Designing a nanobody against a DUF5335 family protein

The starting design is a 114-residue nanobody modelled against a DUF5335 family protein from Acidobacteriota. Every structure and binding outcome here is a computational prediction, not a measurement.

Target sequence: MTQTGKRHSWSTFLKFFSQQYQGRKTRIGVFEDGNDYWLESGLPLTGIDIDTHSDEPEVEIILGSFTHRVVNVRSITIHFSQSGEEDGIDVTSFDGKNTILRFEDV

Starting nanobody: QVQLVESGGGLVQAEGSLRLSCLVSGDDVDLLLAGWYRQAPGKQREFVARIFLEDDIGYADSVRGRFTISKDNSKKTLYLQMGSLQPEDTAVYYCRLSQFGVYWGQGTQVTVSS

Folding the sequences together gives this model.
């Protein structure tokens, strides 16, 4: 369970995640009310940042030249592979959209 | 510099209990994402339990209900309370920390006799 009130801890984790897995091939998709689609695939992880300037954080996902921003973030969840290693994140916004980032080569 | 040292392993009878500890040393460590893994001879290392922050806890299905992960941030120590131990729990147990990088301990042997 991840709360937006823990923004500093998420900033620390996302910095670790971005540095540790930089360049890893990813896919990214957005899911809402049965509207499921993958936005991009095969793109290298460059970084993930959380912006805490407002009452609700924003998450920016940078995959090479592709940038995706999630506004009004409700929660972030770490996804773990079957071997137990972190291999992605889920970002849920208050509007019900769930943004899914996953490593492709796991 | 981050170092992890496991302790508390040993020989125990089936249905017995053990408590493992992982002492973490290093400046500015707060046990952000920490976990326990195990490796039996001839097998791949497998996930046992993890804790993220204070309350985001996950377990492998094989240990759910028998093992409890916890931590004490003031002592920089991660714990694994193991109950109802069975011979298949025999392995070297490792702690892992993800914060400034991925860090592993050297492991502690747990042997469960029938």
């Amino acid at each position: 369970m991840t709360q937006t009130g823990k923004r500093h801890s998420w900033s620390t984790f996302l910095k670790f995640f971005s540095q540790q897995y930089q360049g890893r091939k990813t896919r990214i998709g957005v899911f809402e009310d049965g509207n499921d689609y993958w936005l991009e695939s095969g793109l290298p992880l460059t970084g993930i940042d959380i912006d805490t300037h407002s009452d609700e954080p924003e998450v920016e996902i940078i995959l090479g030249s592709f940038t995706h921003r999630v506004v009004n973030v409700r929660s972030i969840t770490i996804h773990f592979s079957q071997s137990g290693e972190e291999d992605g994140i889920d970002v849920t916004s208050f509007d019900g959209k769930n943004t899914i980032l996953r490593f492709e080569d796991v | 510099q981050v170092q992890l040292v496991e302790s508390g392993g040993g020989l125990v009878q089936a249905e017995g209990s053990l408590r493992l500890s992982c002492l973490v040393s290093g400046d500015d460590v707060d046990l952000l994402l920490a976990g326990w893994y195990r490796q039996a001879p001839g097998k791949q290392r497998e996930f046992v339990a993890r804790i993220f922050l204070e309350d985001d806890i996950g377990y492998a299905d094989s240990v759910r209900g028998r093992f409890t992960i916890s931590k004490d941030n003031s002592k920089k120590t991660l714990y694994l309370q193991m109950g109802s131990l069975q011979p298949e729990d025999t392995a070297v147990y490792y702690c892992r920390l993800s914060q400034f990088g991925v860090y592993w301990g050297q492991g502690t042997q747990v042997t469960v006799s029938s």

Numbering runs sequentially along each chain, with no antibody scheme. The nanobody's Leu32 and Leu33 in CDR1 and Phe52 in CDR2 meet at target Phe13, on a helix. Leu33, Arg50 and Phe52 also reach a target strand carrying Ile78 and Phe80. In CDR3, Ser98 and Val102 lie against target Phe16, while Arg96 forms a salt bridge with Glu86 in a target loop. Framework residues Tyr37 and Phe47 meet that loop at Gly84.

All mutations are in the nanobody, and each design is compared with the parent sequence, the best one so far.

What happens on changing serine 98 to leucine?

Result: The mutation is expected to enhance affinity and enters the parent sequence. Serine touches target Phe16 and hydrogen-bonds to Glu86. Leucine gives up that bond but reaches Phe13, Phe17 and Gln20, still touching Glu86, while the nanobody's Leu32 and Gln99 pick up Phe16. Covering aromatic rings with a hydrophobic side chain probably outweighs the lost bond.

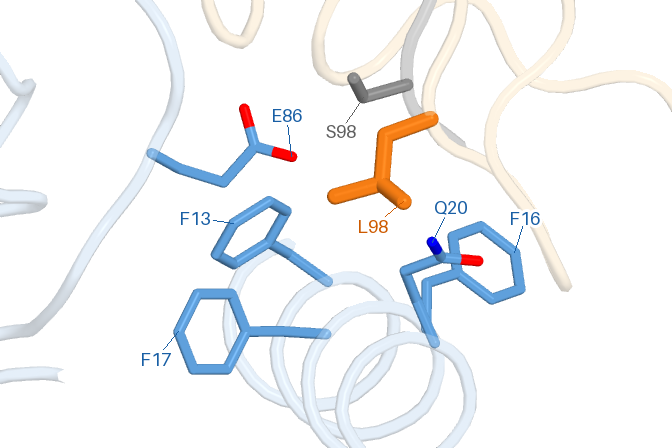
Serine 98 to leucine, with the old side chain gray, the new one orange, and target Phe13, Phe16, Phe17, Gln20 and Glu86 blue. Dashes in these pictures mark polar contacts in a single prediction; the text follows the consensus of the predictions, so the two can differ.

What about leucine 53 to tyrosine, in CDR2?

Result: This is expected to reduce affinity. Leucine only grazes target Ser9 and Trp10. Tyrosine settles against Ser9, but the nanobody's Tyr37 loses touch with target Glu85, so the ring may shift the fit.

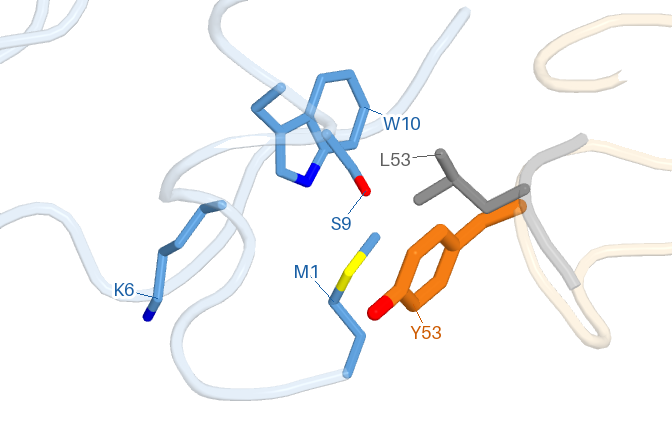
Leucine 53 to tyrosine, near target Lys6, Ser9 and Trp10.

How does phenylalanine 100 to leucine fare, in CDR3?

Result: Predicted affinity is about the same, and the parent stands. Phenylalanine lies across target Lys15, Phe16 and Gln19, whereas leucine keeps only Phe16. The ring's wider reach seems to add little.

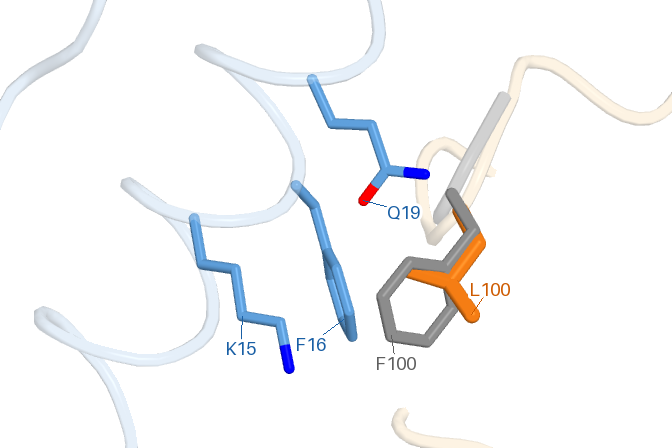
Phenylalanine 100 to leucine, beside target Lys15, Phe16 and Gln19.

Suppose we combine phenylalanine 100 to alanine with glycine 101 to arginine?

Result: The pair is expected to enhance affinity, and both are carried forward. Alanine gives up target Lys15 and Phe16, keeps Gln19, and gains a backbone-to-backbone hydrogen bond with Gln20. Arginine, like glycine, only brushes Gln20. Replacing flexible glycine might steady the loop, but neither mutation can be credited alone.

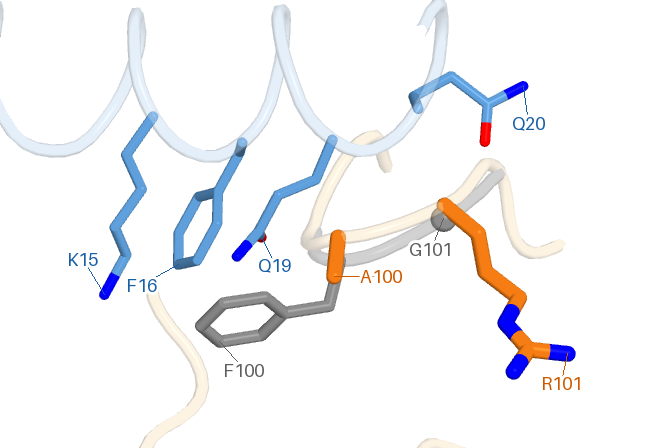
Phenylalanine 100 to alanine and glycine 101 to arginine, with target Lys15, Phe16, Gln19 and Gln20.

What follows from arginine 96 to leucine with leucine 98 to aspartate?

Result: This design is expected to reduce affinity sharply, and no reliable complex is predicted. Leucine cannot replace arginine's salt bridge to target Glu86. Aspartate brings negative charge to a position facing Phe13, Phe17 and that same glutamate. Either could be responsible.

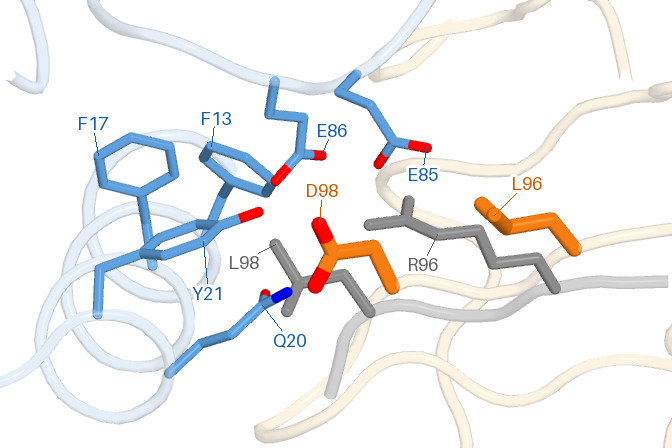
Arginine 96 to leucine and leucine 98 to aspartate, with target Phe13, Phe17, Glu85 and Glu86.

Does valine 102 to isoleucine matter?

Result: It is expected to leave affinity essentially unchanged, so valine stays. Both residues rest against target Gln20 and hydrogen-bond to it through their backbone. The extra carbon finds no new partner.

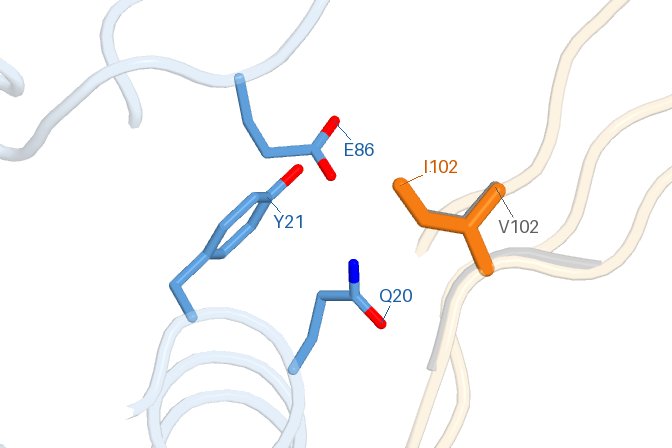
Valine 102 to isoleucine, near target Gln20, Tyr21 and Glu86.

What if we pair arginine 50 to phenylalanine with glutamine 99 to leucine?

Result: Together they are expected to reduce affinity greatly. Position 50 still touches target Phe80 and position 99 still touches Phe16, though Tyr37 loses target Glu85. These contacts do not explain so large a drop.

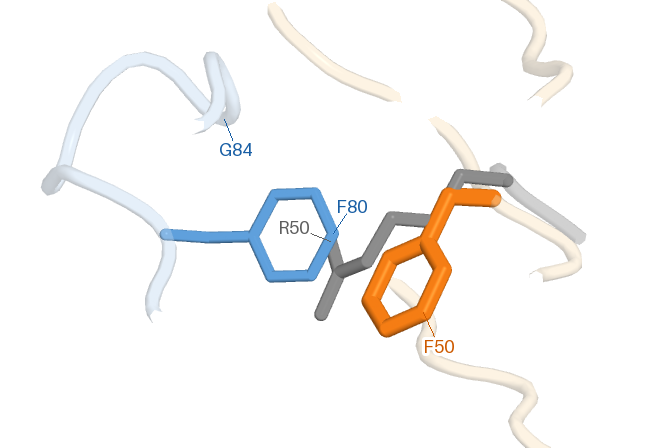
Arginine 50 to phenylalanine, beside target Phe80 and Gly84.

How about leucine 32 to tyrosine with leucine 33 to lysine?

Result: The mutations are expected to reduce affinity severely, with no dependable placement of the nanobody. In the parent, Leu32 covers target Thr12, Phe13 and Phe16, and Leu33 touches Phe13, Phe80 and Glu86. Tyrosine may be too bulky, and lysine's charge may suit the aromatic surface poorly, even with a glutamate nearby.

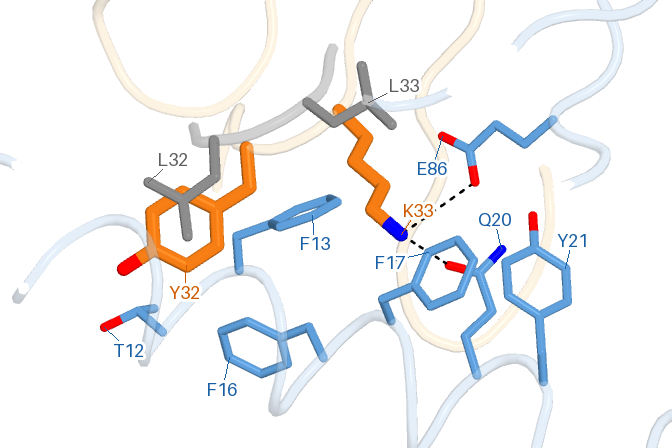
Leucine 32 to tyrosine and leucine 33 to lysine, with target Thr12, Phe13, Phe16 and Glu86.

What does leucine 33 to asparagine do?

Result: This single mutation is expected to reduce affinity steeply, and the binding mode becomes uncertain. Asparagine is close to leucine in size but polar, which suggests that the space between target Phe13 and Phe80 needs a hydrophobic occupant.

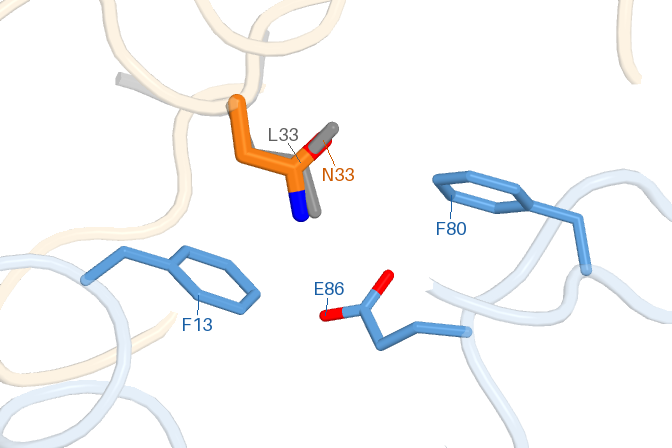
Leucine 33 to asparagine, with target Phe13, Phe80 and Glu86.

And leucine 32 to alanine with arginine 50 to lysine?

Result: The combination is expected to reduce affinity by a wide margin, with no trustworthy pose. Alanine has less surface to offer target Thr12, Phe13 and Phe16. Lysine keeps the charge but lacks the flat guanidinium group that can lie against a ring such as target Phe80. Their effects cannot be separated.

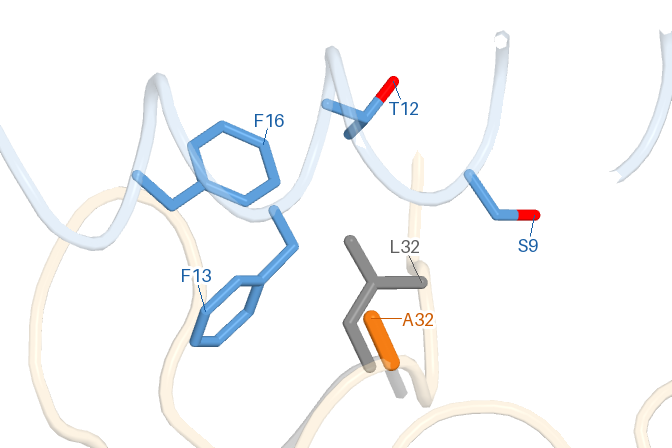
Leucine 32 to alanine, near target Ser9, Thr12, Phe13 and Phe16.

What comes of arginine 96 to asparagine with valine 102 to methionine?

Result: These are expected to reduce affinity greatly. Short, neutral asparagine makes no lasting contact, so the salt bridge to target Glu86 disappears. Methionine keeps the backbone bond to Gln20 but loses valine's packing. Contacts with target Trp10, Phe16 and Glu85 also go, while Phe47 gains target Ser83, suggesting a wider shift.

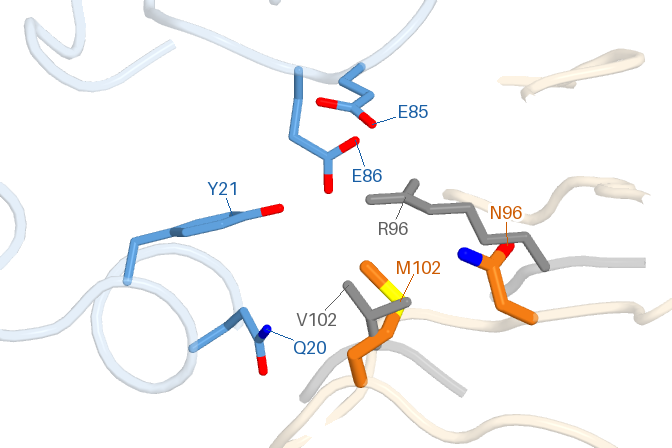
Arginine 96 to asparagine and valine 102 to methionine, with target Gln20, Glu85 and Glu86.

How does the model respond to leucine 32 to asparagine with alanine 100 to phenylalanine?

Result: This design is expected to reduce affinity sharply. Asparagine withdraws from target Phe13 and Phe16 and only skims Ser9 and Thr12. Phenylalanine touches Phe16 but loses Gln19 and the backbone bond to Gln20. Earlier parents accommodate Phe100, so suspicion leans toward position 32, without proof.

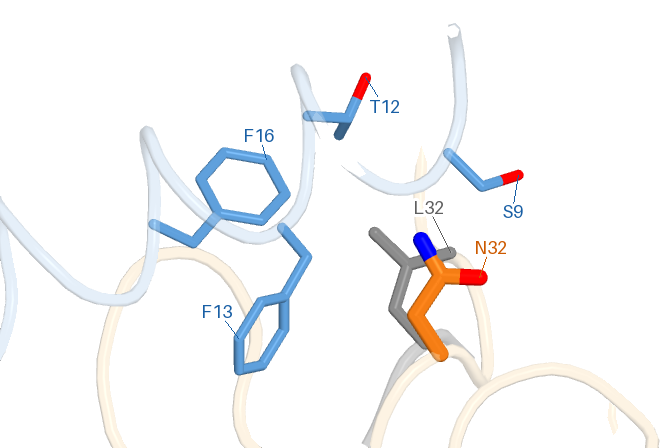
Leucine 32 to asparagine, beside target Ser9, Thr12, Phe13 and Phe16.

What is the effect of arginine 101 to phenylalanine?

Result: The swap is expected to reduce affinity, although both side chains merely brush target Gln20. Elsewhere, Leu53 loses target Trp10 and Phe47 gains target Ser83. The contacts offer no clear cause, but a charged residue may suit this peripheral position better.

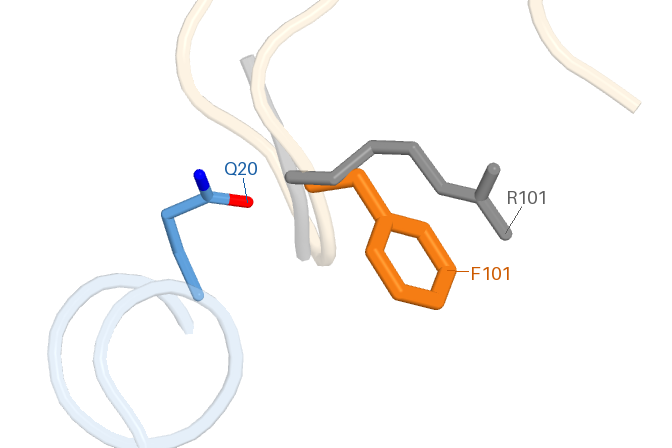
Arginine 101 to phenylalanine, near target Gln20.

What happens with arginine 96 to tyrosine?

Result: On its own, this is expected to reduce affinity drastically, and no convincing complex emerges. Arginine rests against target Glu85 and pairs with Glu86, whereas tyrosine is uncharged. Losing positive charge beside this acidic loop is a likely cause, consistent with the leucine and asparagine designs.

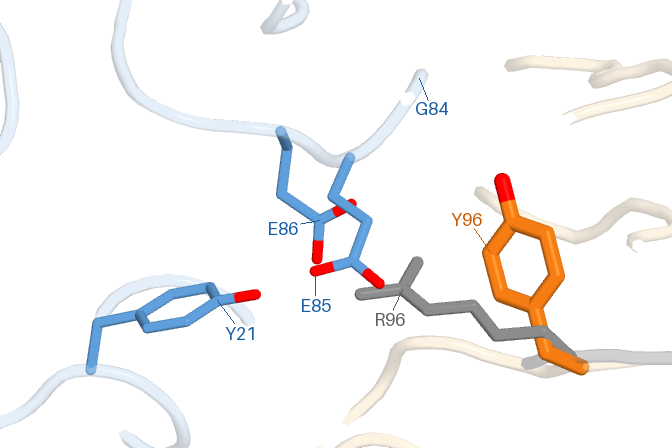
Arginine 96 to tyrosine, laid onto the earlier design's pose, with target Gly84, Glu85 and Glu86.

Where does leucine 32 to isoleucine with arginine 96 to glutamine lead?

Result: The pair is expected to reduce affinity heavily, leaving the pose unresolved. Isoleucine presents a differently branched shape to target Thr12, Phe13 and Phe16, and glutamine cannot form the salt bridge to Glu86. The lost charge could suffice, so we learn little about isoleucine.

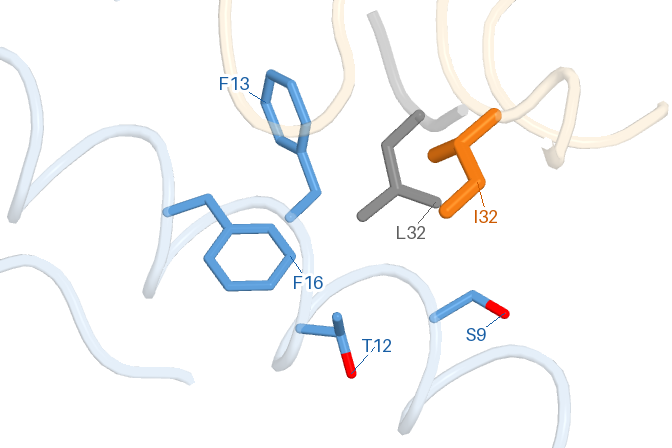
Leucine 32 to isoleucine, with target Ser9, Thr12, Phe13 and Phe16.

What about alanine 100 to glycine?

Result: Affinity is expected to hold about level, and alanine stays. Glycine loses target Gln19, and Leu98 slips off target Glu86, but the backbone bond to Gln20 needs no side chain and survives.

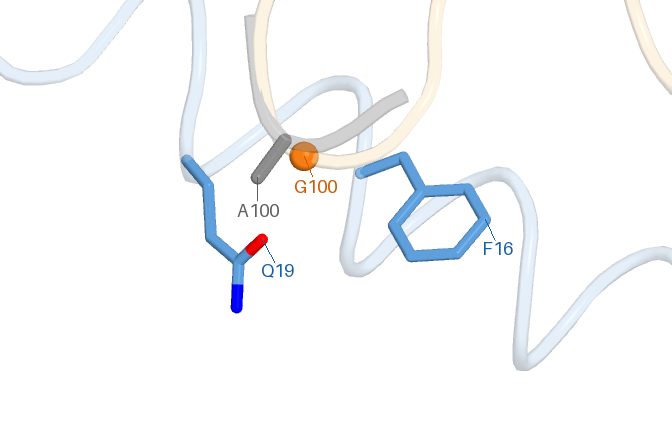
Alanine 100 to glycine, near target Phe16 and Gln19.

And alanine 100 to leucine?

Result: No appreciable change in affinity is expected, so the parent is kept. Leucine adds target Lys15 and Phe16 while retaining Gln19 and the bond to Gln20. Extra contacts need not improve a design, and side-chain size appears to matter little here.

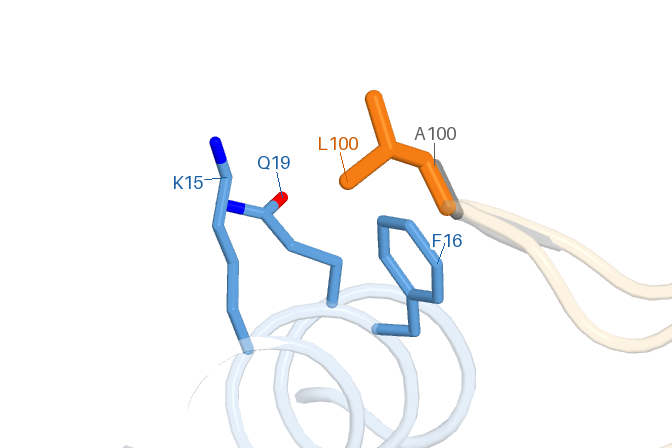
Alanine 100 to leucine, beside target Lys15, Phe16 and Gln19.

What if we make phenylalanine 52 to valine along with glutamine 99 to tyrosine?

Result: This is expected to reduce affinity. Valine touches target Phe80 but abandons Trp10, Phe13 and Ile78, while tyrosine keeps glutamine's contact with Phe16. Ala100 gains target Phe16 but loses its backbone bond, and contacts with target Glu85 and Glu86 thin out. Losing the ring at 52 is a plausible cause, though not isolated.

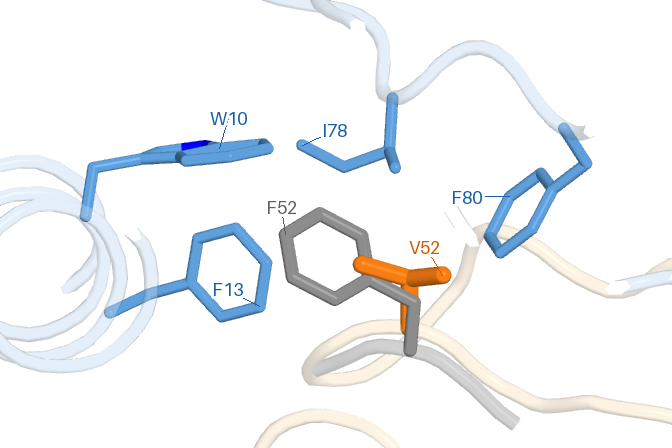
Phenylalanine 52 to valine, with target Trp10, Phe13, Ile78 and Phe80.

How does aspartate 30 to glutamate with phenylalanine 52 to tyrosine fare?

Result: The pair is expected to enhance affinity and becomes the parent sequence. Aspartate only grazes target Thr12 and Phe16, whereas the longer glutamate hydrogen-bonds to His8. Tyrosine keeps Phe13 and Ile78, loses Trp10, and adds a hydrogen bond to the backbone of Ile76. Leu53 also leaves target Trp10, and Leu98 leaves target Glu86. Either new bond, or both, may explain the gain.

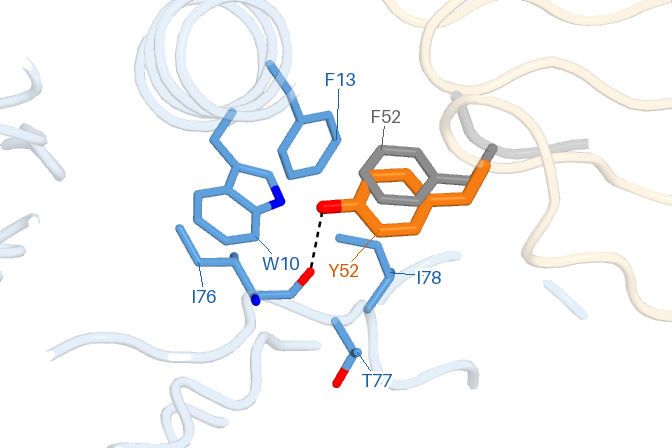
Phenylalanine 52 to tyrosine, with target Trp10, Phe13, Ile76 and Ile78.

That design is the best overall, carrying Glu30, Tyr52, Leu98, Ala100 and Arg101. Its interface is confidently modelled, and it is expected to enhance affinity greatly over the start.

Final nanobody: QVQLVESGGGLVQAEGSLRLSCLVSGDDVELLLAGWYRQAPGKQREFVARIYLEDDIGYADSVRGRFTISKDNSKKTLYLQMGSLQPEDTAVYYCRLLQARVYWGQGTQVTVSS

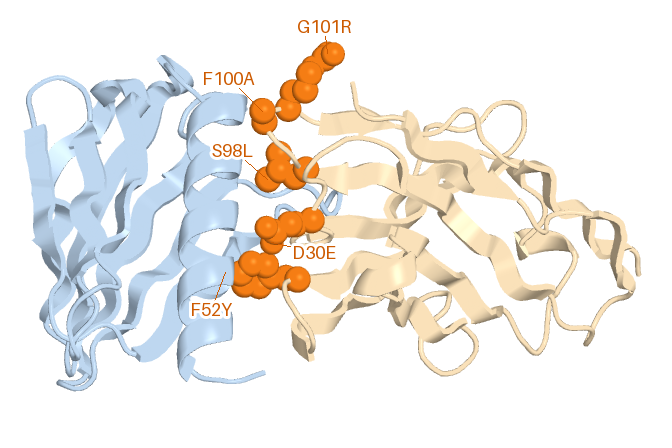
The final complex, with the target pale blue, the nanobody pale orange, and side chains that differ from the start as orange spheres.

So what does this target want? The predictions favor hydrophobic cover around target Phe13, Phe17 and Phe80, together with positive charge at target Glu86. Single mutations support leucine at 33 and 98 and arginine at 96. Paired mutations point, less firmly, to leucine at 32, arginine at 50 and an aromatic ring at 52, where tyrosine can also bond to the target strand. Around this core, the best model has Glu30 bonding to target His8 and the backbones of residues 100 and 102 bonding to target Gln20. Position 100 tolerates several sizes, and 102 accepts valine or isoleucine. The predictions argue against polar replacements for the interface leucines, a neutral residue at 96, tyrosine at 53 and phenylalanine at 101.